# Redesigning a minibinder against a tetratricopeptide repeat protein

The target was a tetratricopeptide repeat protein from Nitrospirota.

Target sequence: MNETNALSLTQETDLSSGEGVMVPAPLSEPPQLTINTAASTEIPDAHESYERATTLKNVGLFRQAAEHFEKAAQDIAFALKGLAQMGLCLKKSGQLEDAVAAFRKALHVPSATSKEQVQILYLLGRTLESLERMPEALEAYRWLRREAPEYRDVAQRIESLSTRKRG

Starting binder: MARARRPTREERREEERLERRRREADEQLEALYDEAYARAKASGAPAFMGVENMTPEERETYEQLQAEIEEIDRAIERLRARYRRARRR

In silico complex, binder last:
Amino acid sequence: MNETNALSLTQETDLSSGEGVMVPAPLSEPPQLTINTAASTEIPDAHESYERATTLKNVGLFRQAAEHFEKAAQDIAFALKGLAQMGLCLKKSGQLEDAVAAFRKALHVPSATSKEQVQILYLLGRTLESLERMPEALEAYRWLRREAPEYRDVAQRIESLSTRKRG
Amino acid sequence: MARARRPTREERREEERLERRRREADEQLEALYDEAYARAKASGAPAFMGVENMTPEERETYEQLQAEIEEIDRAIERLRARYRRARRR
């Protein structure tokens, strides 16, 4: 029941972070860009940028993927998932401070559902722990727990951080 | 190959005191988060950004508690280092 992927998500997700909002949709080989962008005020090609980023992520080019996810996120329709994926790619490439910033931006996107917020809060907390920014990690986990008390790994992490430094 | 010794009775008591104070500070942080969360939900504000939902007075208390926890954590680390550092009989 609490068998959720929380544990596997936290440990294996650092590697396979594609399970959340990030679906590996391959292929940017479709070369056709017959997009009519006249008068467009949105970010043209946000969908294309997202697909390109996903392809780059799937082959492990995380820094390049993050750049394209960031471009996609300028379009409101991709703001949430683009920022979340950007954060994951930055985390996977070791740019942990930038990943924190991306996750925080994602949490400010108004369209995020409670479920999406919980997923992003968890990733934010794990990234902050890796940076040894424990007070901020605890903050994220405590907020997460109020949204989803059943996120069992979070309760264990909160307790661990609240009683840290045992040695 | 360090050979830690057992802490003395006095060291154990001091560690327990520090841990108790740390728990009390954490409980106060929990109360601040509870109030900030309830306030955000009642007002329809975004549910995240804990300290951003705190009043200025609450934020000052939050920062004081965080600093206290950091000092306690350093004190616990120094205490544990004393009995873990050197072997003795």

All structures and binding changes described here were computed, not measured.

## R22H

R22H was evaluated for its predicted effect on binding, and the call was neutral. The binder's Arg22, in helix 1, had rested against target Ser162 and hydrogen-bonded to its backbone. The mutant could not be placed reliably, leaving the contacts of His22 unknown. The starting binder remained the working design.

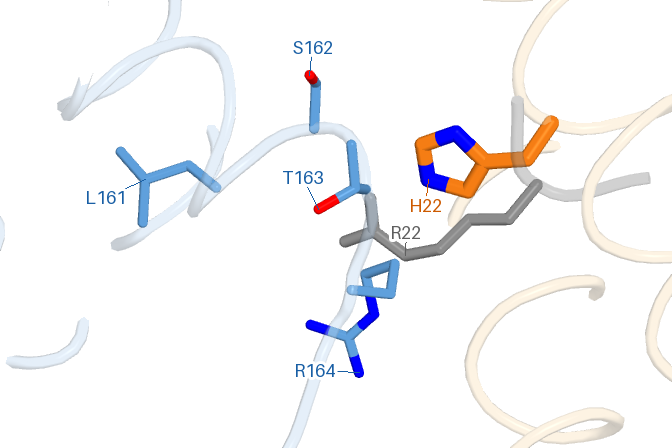
R22H near target Ser162 and Arg164, with the old side chain gray, the new one orange and target residues blue. These views use one predicted model apiece and draw its polar contacts as dashes; the description keeps to bonds found in a majority of the models.

## F48L and E70D

Swapping in F48L and E70D was predicted to leave an equally good binder. In the binder's loop, Phe48 had packed against target Leu107 and Trp143, whereas the smaller Leu48 met Gln117. In helix 2, Glu70 had grazed target Pro135, and Asp70 found no lasting partner. Binder Met49 picked up target Leu107, and binder Glu52 hydrogen-bonded to His108, perhaps offsetting the losses. Neither replacement was kept.

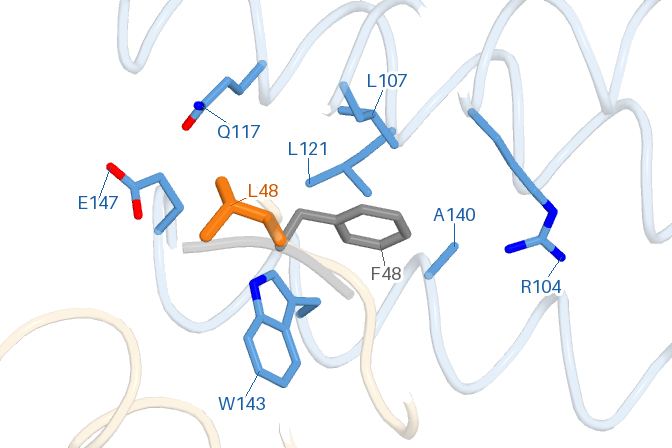
F48L among target Leu107, Gln117 and Trp143.

## Y33F

Y33F strengthened predicted binding. The binder's Tyr33, in helix 1, had lain against target Glu139 and Arg142; Phe33 lay against Glu139 and Trp143. The tyrosine hydroxyl had made no hydrogen bond to the target, so removing it may have spared the cost of burying a polar group. Binder Phe48 also reached target Ala140, and the bond from binder Glu52 to His108 reappeared. This mutant became the working design.

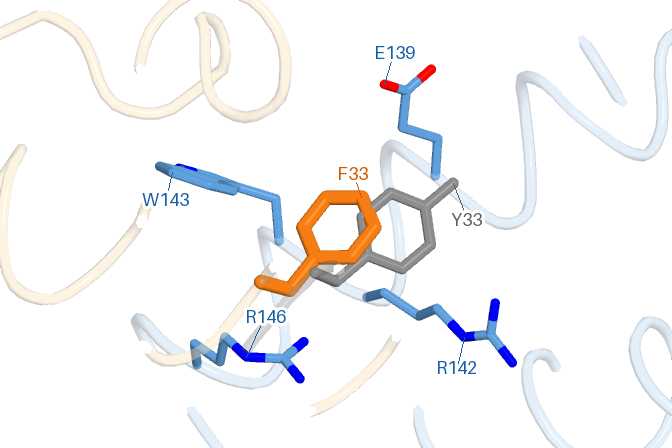
Y33F beside target Glu139, Arg142 and Trp143.

## D34M

For D34M, the computed binding call was greatly weakened relative to the working design. The binder's Asp34, in helix 1, had formed a salt bridge with target Arg146. The mutant's placement was uncertain, but methionine has no charge to offer an arginine, and losing that pairing was the likely cause. Asp34 stayed.

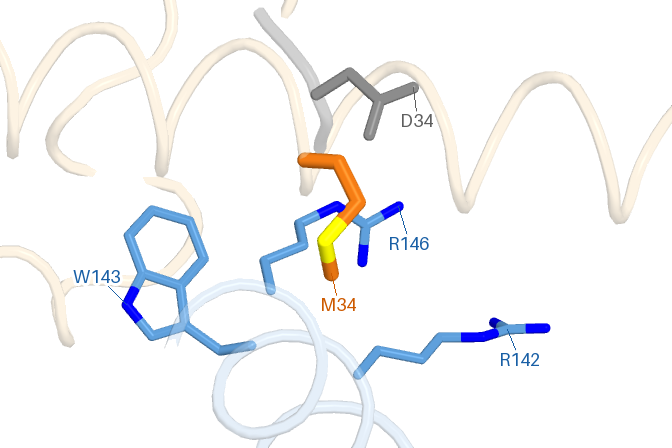
D34M, overlaid on the earlier design's pose, near target Arg142, Trp143 and Arg146.

## R22W

The predicted verdict on R22W was an impaired binder. By now the binder's Arg22 only brushed target Ser162, so there was little contact to lose. Tryptophan's double ring may have been hard to accommodate, but without a dependable model of the complex the cause stayed unclear. The mutant was dropped.

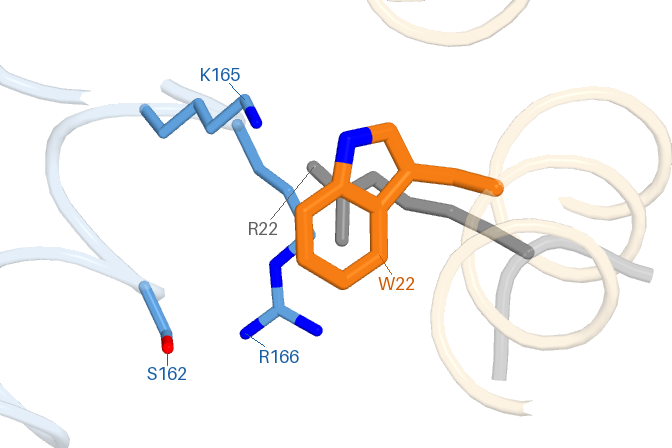
R22W near target Ser162, Lys165 and Arg166.

## F48A

F48A was flagged as a possible affinity gain. The binder's Phe48 had packed against target Leu107, Leu121, Leu124, Glu139, Ala140 and Trp143. Ala48 gave up that packing and hydrogen-bonded to Trp143 through its backbone, while binder Glu52 settled against target His108 and binder Asn53 against Trp143. Removing the ring may have let the loop sit more comfortably, a reminder that a side chain with many contacts can still be dispensable. F48A joined the working design.

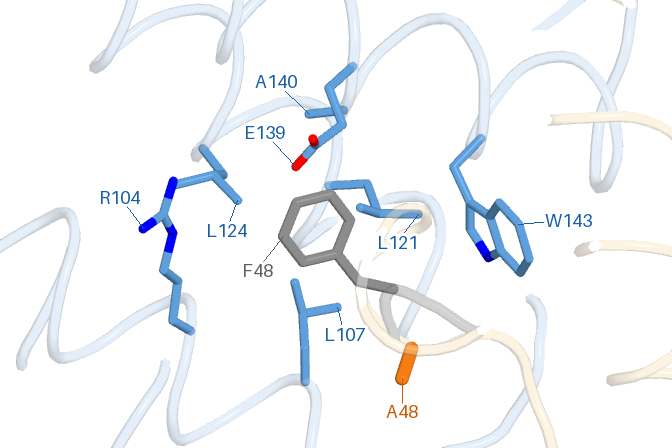
F48A facing target Leu107, Leu121, Ala140 and Trp143.

## P46R

When P46R was evaluated, the predicted effect on binding was neutral. Pro46, in the binder's loop, had skimmed target Pro110 and Gln117. Arg46 packed against Pro110, and binder Met49 gained contact with target Ala140. The new charge found no salt bridge, and the extra packing apparently added little. The working design kept proline.

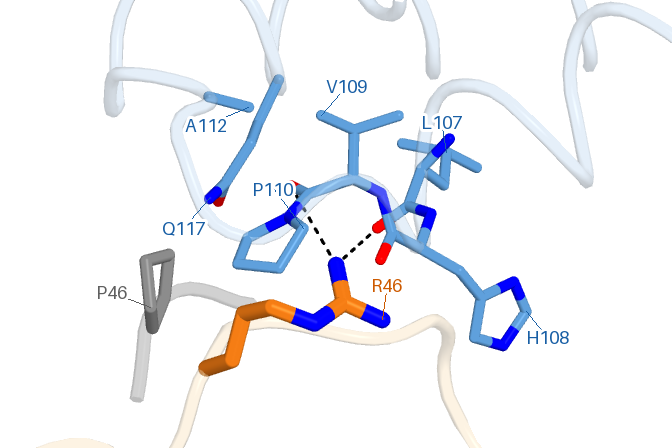
P46R near target Pro110 and Gln117.

## R22Y, E35A, Y37H and P46R

Swapping in R22Y, E35A, Y37H and P46R gave a stronger predicted binder. In binder helix 1, Tyr22 preserved arginine's hydrogen bond to the backbone of target Ser162 and added packing there. Neither Glu35 nor Ala35 engaged the target consistently. His37 retained tyrosine's packing on target Trp143 and Arg146 and its hydrogen bond to Glu147, but lost the packing on Glu147 and the bond to Arg146's backbone. In the loop, Arg46 merely grazed target Gln117.

Binder Lys41 also lost its salt bridge to target Glu147, while binder Phe33 and Asp73 drew away from Trp143 and Arg164, respectively. These contacts did not readily explain the gain, and no single replacement could be credited. All four were carried forward.

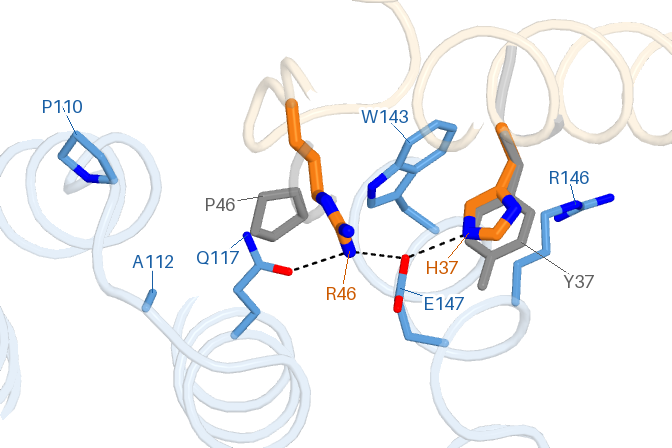
Y37H and P46R with target Pro110, Gln117, Trp143, Arg146 and Glu147.

## D34N and M49R

D34N and M49R together sharply weakened predicted binding. The binder's Asn34 still hydrogen-bonded to target Arg146, but a neutral amide cannot form a salt bridge. In the loop, Met49 had packed against target Leu124, Glu139 and Ala140, whereas Arg49 lay against Leu107. Binder Phe33 regained target Trp143. The result echoed D34M, suggesting that the negative charge mattered, although placing arginine near leucines could also have hurt. Both replacements were discarded.

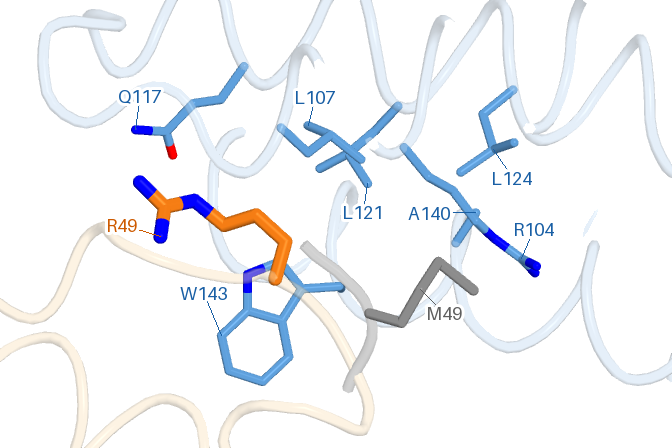
M49R among target Leu107, Leu124 and Ala140.

## A47V and Q66R

With A47V and Q66R, the computed call was weaker binding than the working design. In the binder's loop, Ala47 had lightly touched target His108 and Trp143, and Val47 did no more with Leu107 and His108. In helix 2, Arg66 packed against target Pro135, which Gln66 had only brushed. Binder Val51 lost its packing and backbone hydrogen bond to target Glu139, binder Tyr62 took over that partner, and binder Phe33 met Trp143. These trades left the cause unclear, and the mutant was set aside.

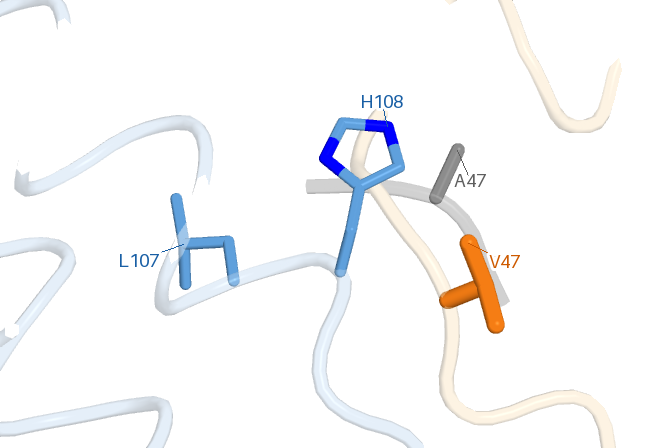
A47V beside target Leu107 and His108.

## H37E and I76W

The predicted verdict on H37E with I76W was a severely impaired binder. The binder's His37 had packed against target Trp143 and Arg146 and hydrogen-bonded to Glu147. The mutant docked differently, with Glu37 forming a salt bridge to target Arg152. In helix 2, Ile76 had lacked a steady partner, and Trp76 just reached target Arg166. Losing the ring at 37 and bringing an acid toward Glu147 plausibly disfavored the original pose, though Trp76 may have contributed. Neither was kept.

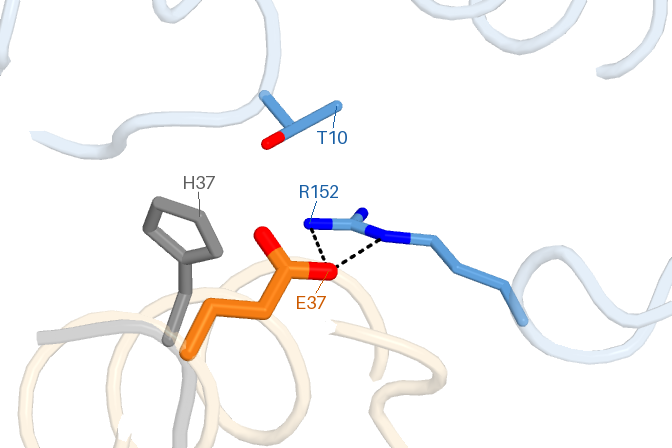
H37E near target Thr10 and Arg152, with the earlier binder overlaid on the mutant's pose.

## L29I, A40V and M49T

L29I, A40V and M49T were jointly flagged as a possible gain in affinity. In binder helix 1, Ile29 packed against target Arg142, which Leu29 had scarcely reached, and Val40 maintained alanine's contact with Trp143. In the loop, Thr49 exchanged methionine's packing for light contact with target Leu107 and Trp143, and binder Phe33 returned to Trp143. The branched side chains may have fitted the helix more snugly against the target.

Binder Tyr62 again displaced Val51 as the hydrogen-bond partner of target Glu139. That switch had now accompanied both a predicted loss and a gain, making it a poor guide. All three replacements entered the working design.

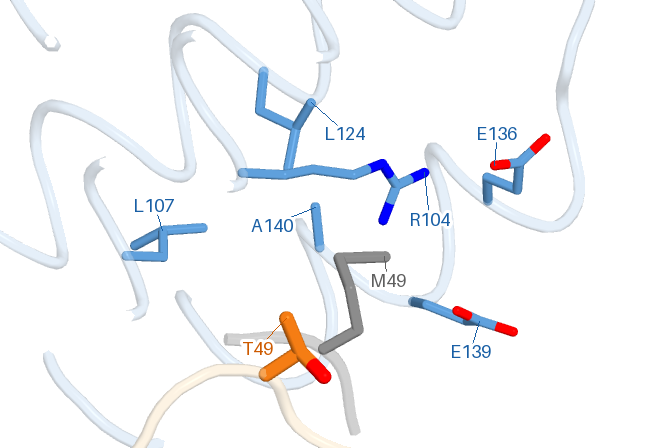
M49T near target Leu107, Leu124, Glu139 and Ala140.

## A47L, T49F and N53F

A47L, T49F and N53F were evaluated together, and the prediction was unfavorable. In the binder's loop, Ala47 had made a backbone hydrogen bond to target Gln117 and packed against Trp143; Leu47 only packed against Gln117. Phe49 reached target Leu121, but Phe53 lost asparagine's contact with Trp143. The combined bulk may have kept the loop from nestling against that tryptophan. The working design stood.

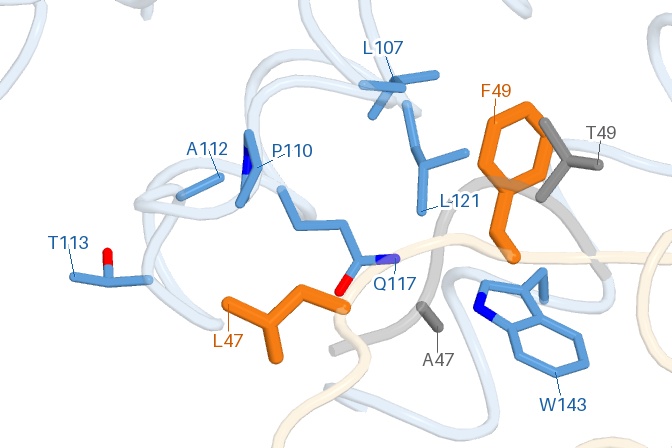
A47L and T49F near target Gln117, Leu121 and Trp143.

## A47T and N53A

Swapping in A47T and N53A was expected to produce a stronger binder. The binder's Thr47 left alanine's partners, target Gln117 and Trp143, to pack against His108 and Pro110. Ala53 held the Trp143 contact with a smaller side chain, and binder Val51 reclaimed its backbone hydrogen bond to target Glu139 from Tyr62. Compact residues may have suited this loop, although the two contributions could not be separated. Both were adopted.

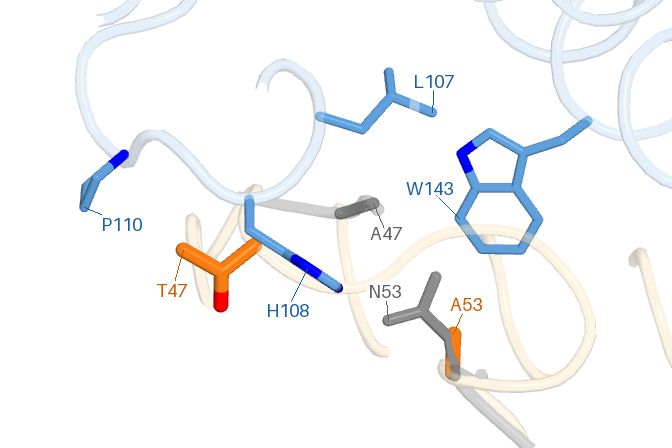
A47T and N53A near target His108, Pro110 and Trp143, with the earlier binder overlaid on the mutant's pose.

## A48K and E77R

A48K and E77R left predicted binding essentially unchanged. The binder's Lys48, like Ala48, only skimmed target Trp143. In helix 2, Arg77 hydrogen-bonded to the backbone of target Lys165, where Glu77 had made no lasting contact, and binder Asp73 gained packing on Arg166. These additions near the target's C-terminus brought no evident net benefit and were not kept.

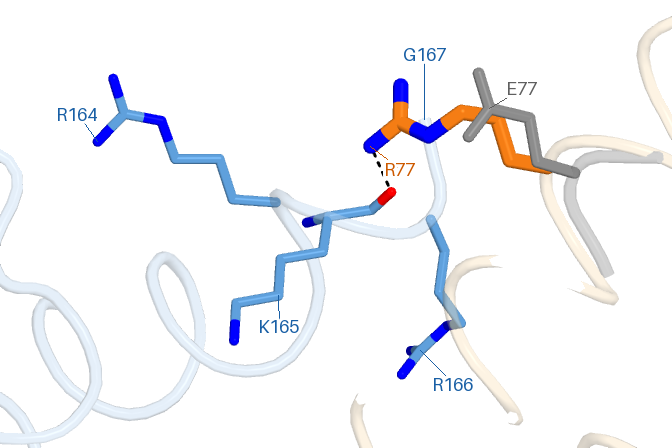
E77R near target Lys165, Arg166 and Gly167.

## The resulting design

The best design was the mutant that added A47T and N53A, and it also carried R22Y, L29I, Y33F, E35A, Y37H, A40V, P46R, F48A and M49T. It was predicted to bind far better than the starting binder, through a confidently modelled interface.

Final binder: MARARRPTREERREEERLERRYREADEQIEALFDAAHARVKASGARTATGVEAMTPEERETYEQLQAEIEEIDRAIERLRARYRRARRR

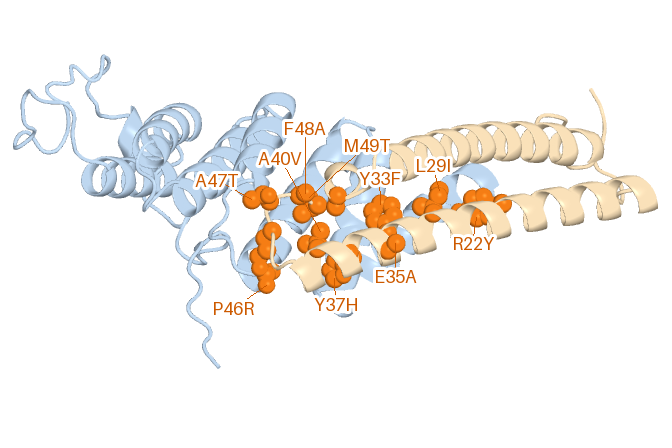
The final complex, with the target pale blue, the binder pale orange and side chains that differ from the start as orange spheres.

## What the predictions favored for this target

The predictions favored acids on binder helix 1 facing target Arg142, Arg145 and Arg146. Binder Asp26 and Glu30 formed salt bridges there but were never varied. Asp34 had the strongest support, since both mutants lacking its charge fared much worse.

Target Trp143 drew close packing from binder Phe33, Ala36, His37, Val40, Thr49 and Ala53, with Ile29 against neighboring Arg142. Phenylalanine was preferred to tyrosine at 33. Position 37 suited a ring able to hydrogen-bond to target Glu147, and glutamate there appeared risky.

The binder's loop did best with compact residues at 47, 48, 49 and 53, alongside hydrogen bonds from the Val51 backbone to target Glu139 and from Glu52 to His108. Lysine at 48 seemed tolerated, but loading the loop with large hydrophobic residues was disfavored.

Near the target's C-terminus, binder Tyr22, Asp73, Ile76 and Arg80 gathered around Arg166, with Tyr22 also bonding to Ser162's backbone. Tyrosine was compatible with position 22, whereas the predictions advised against tryptophan.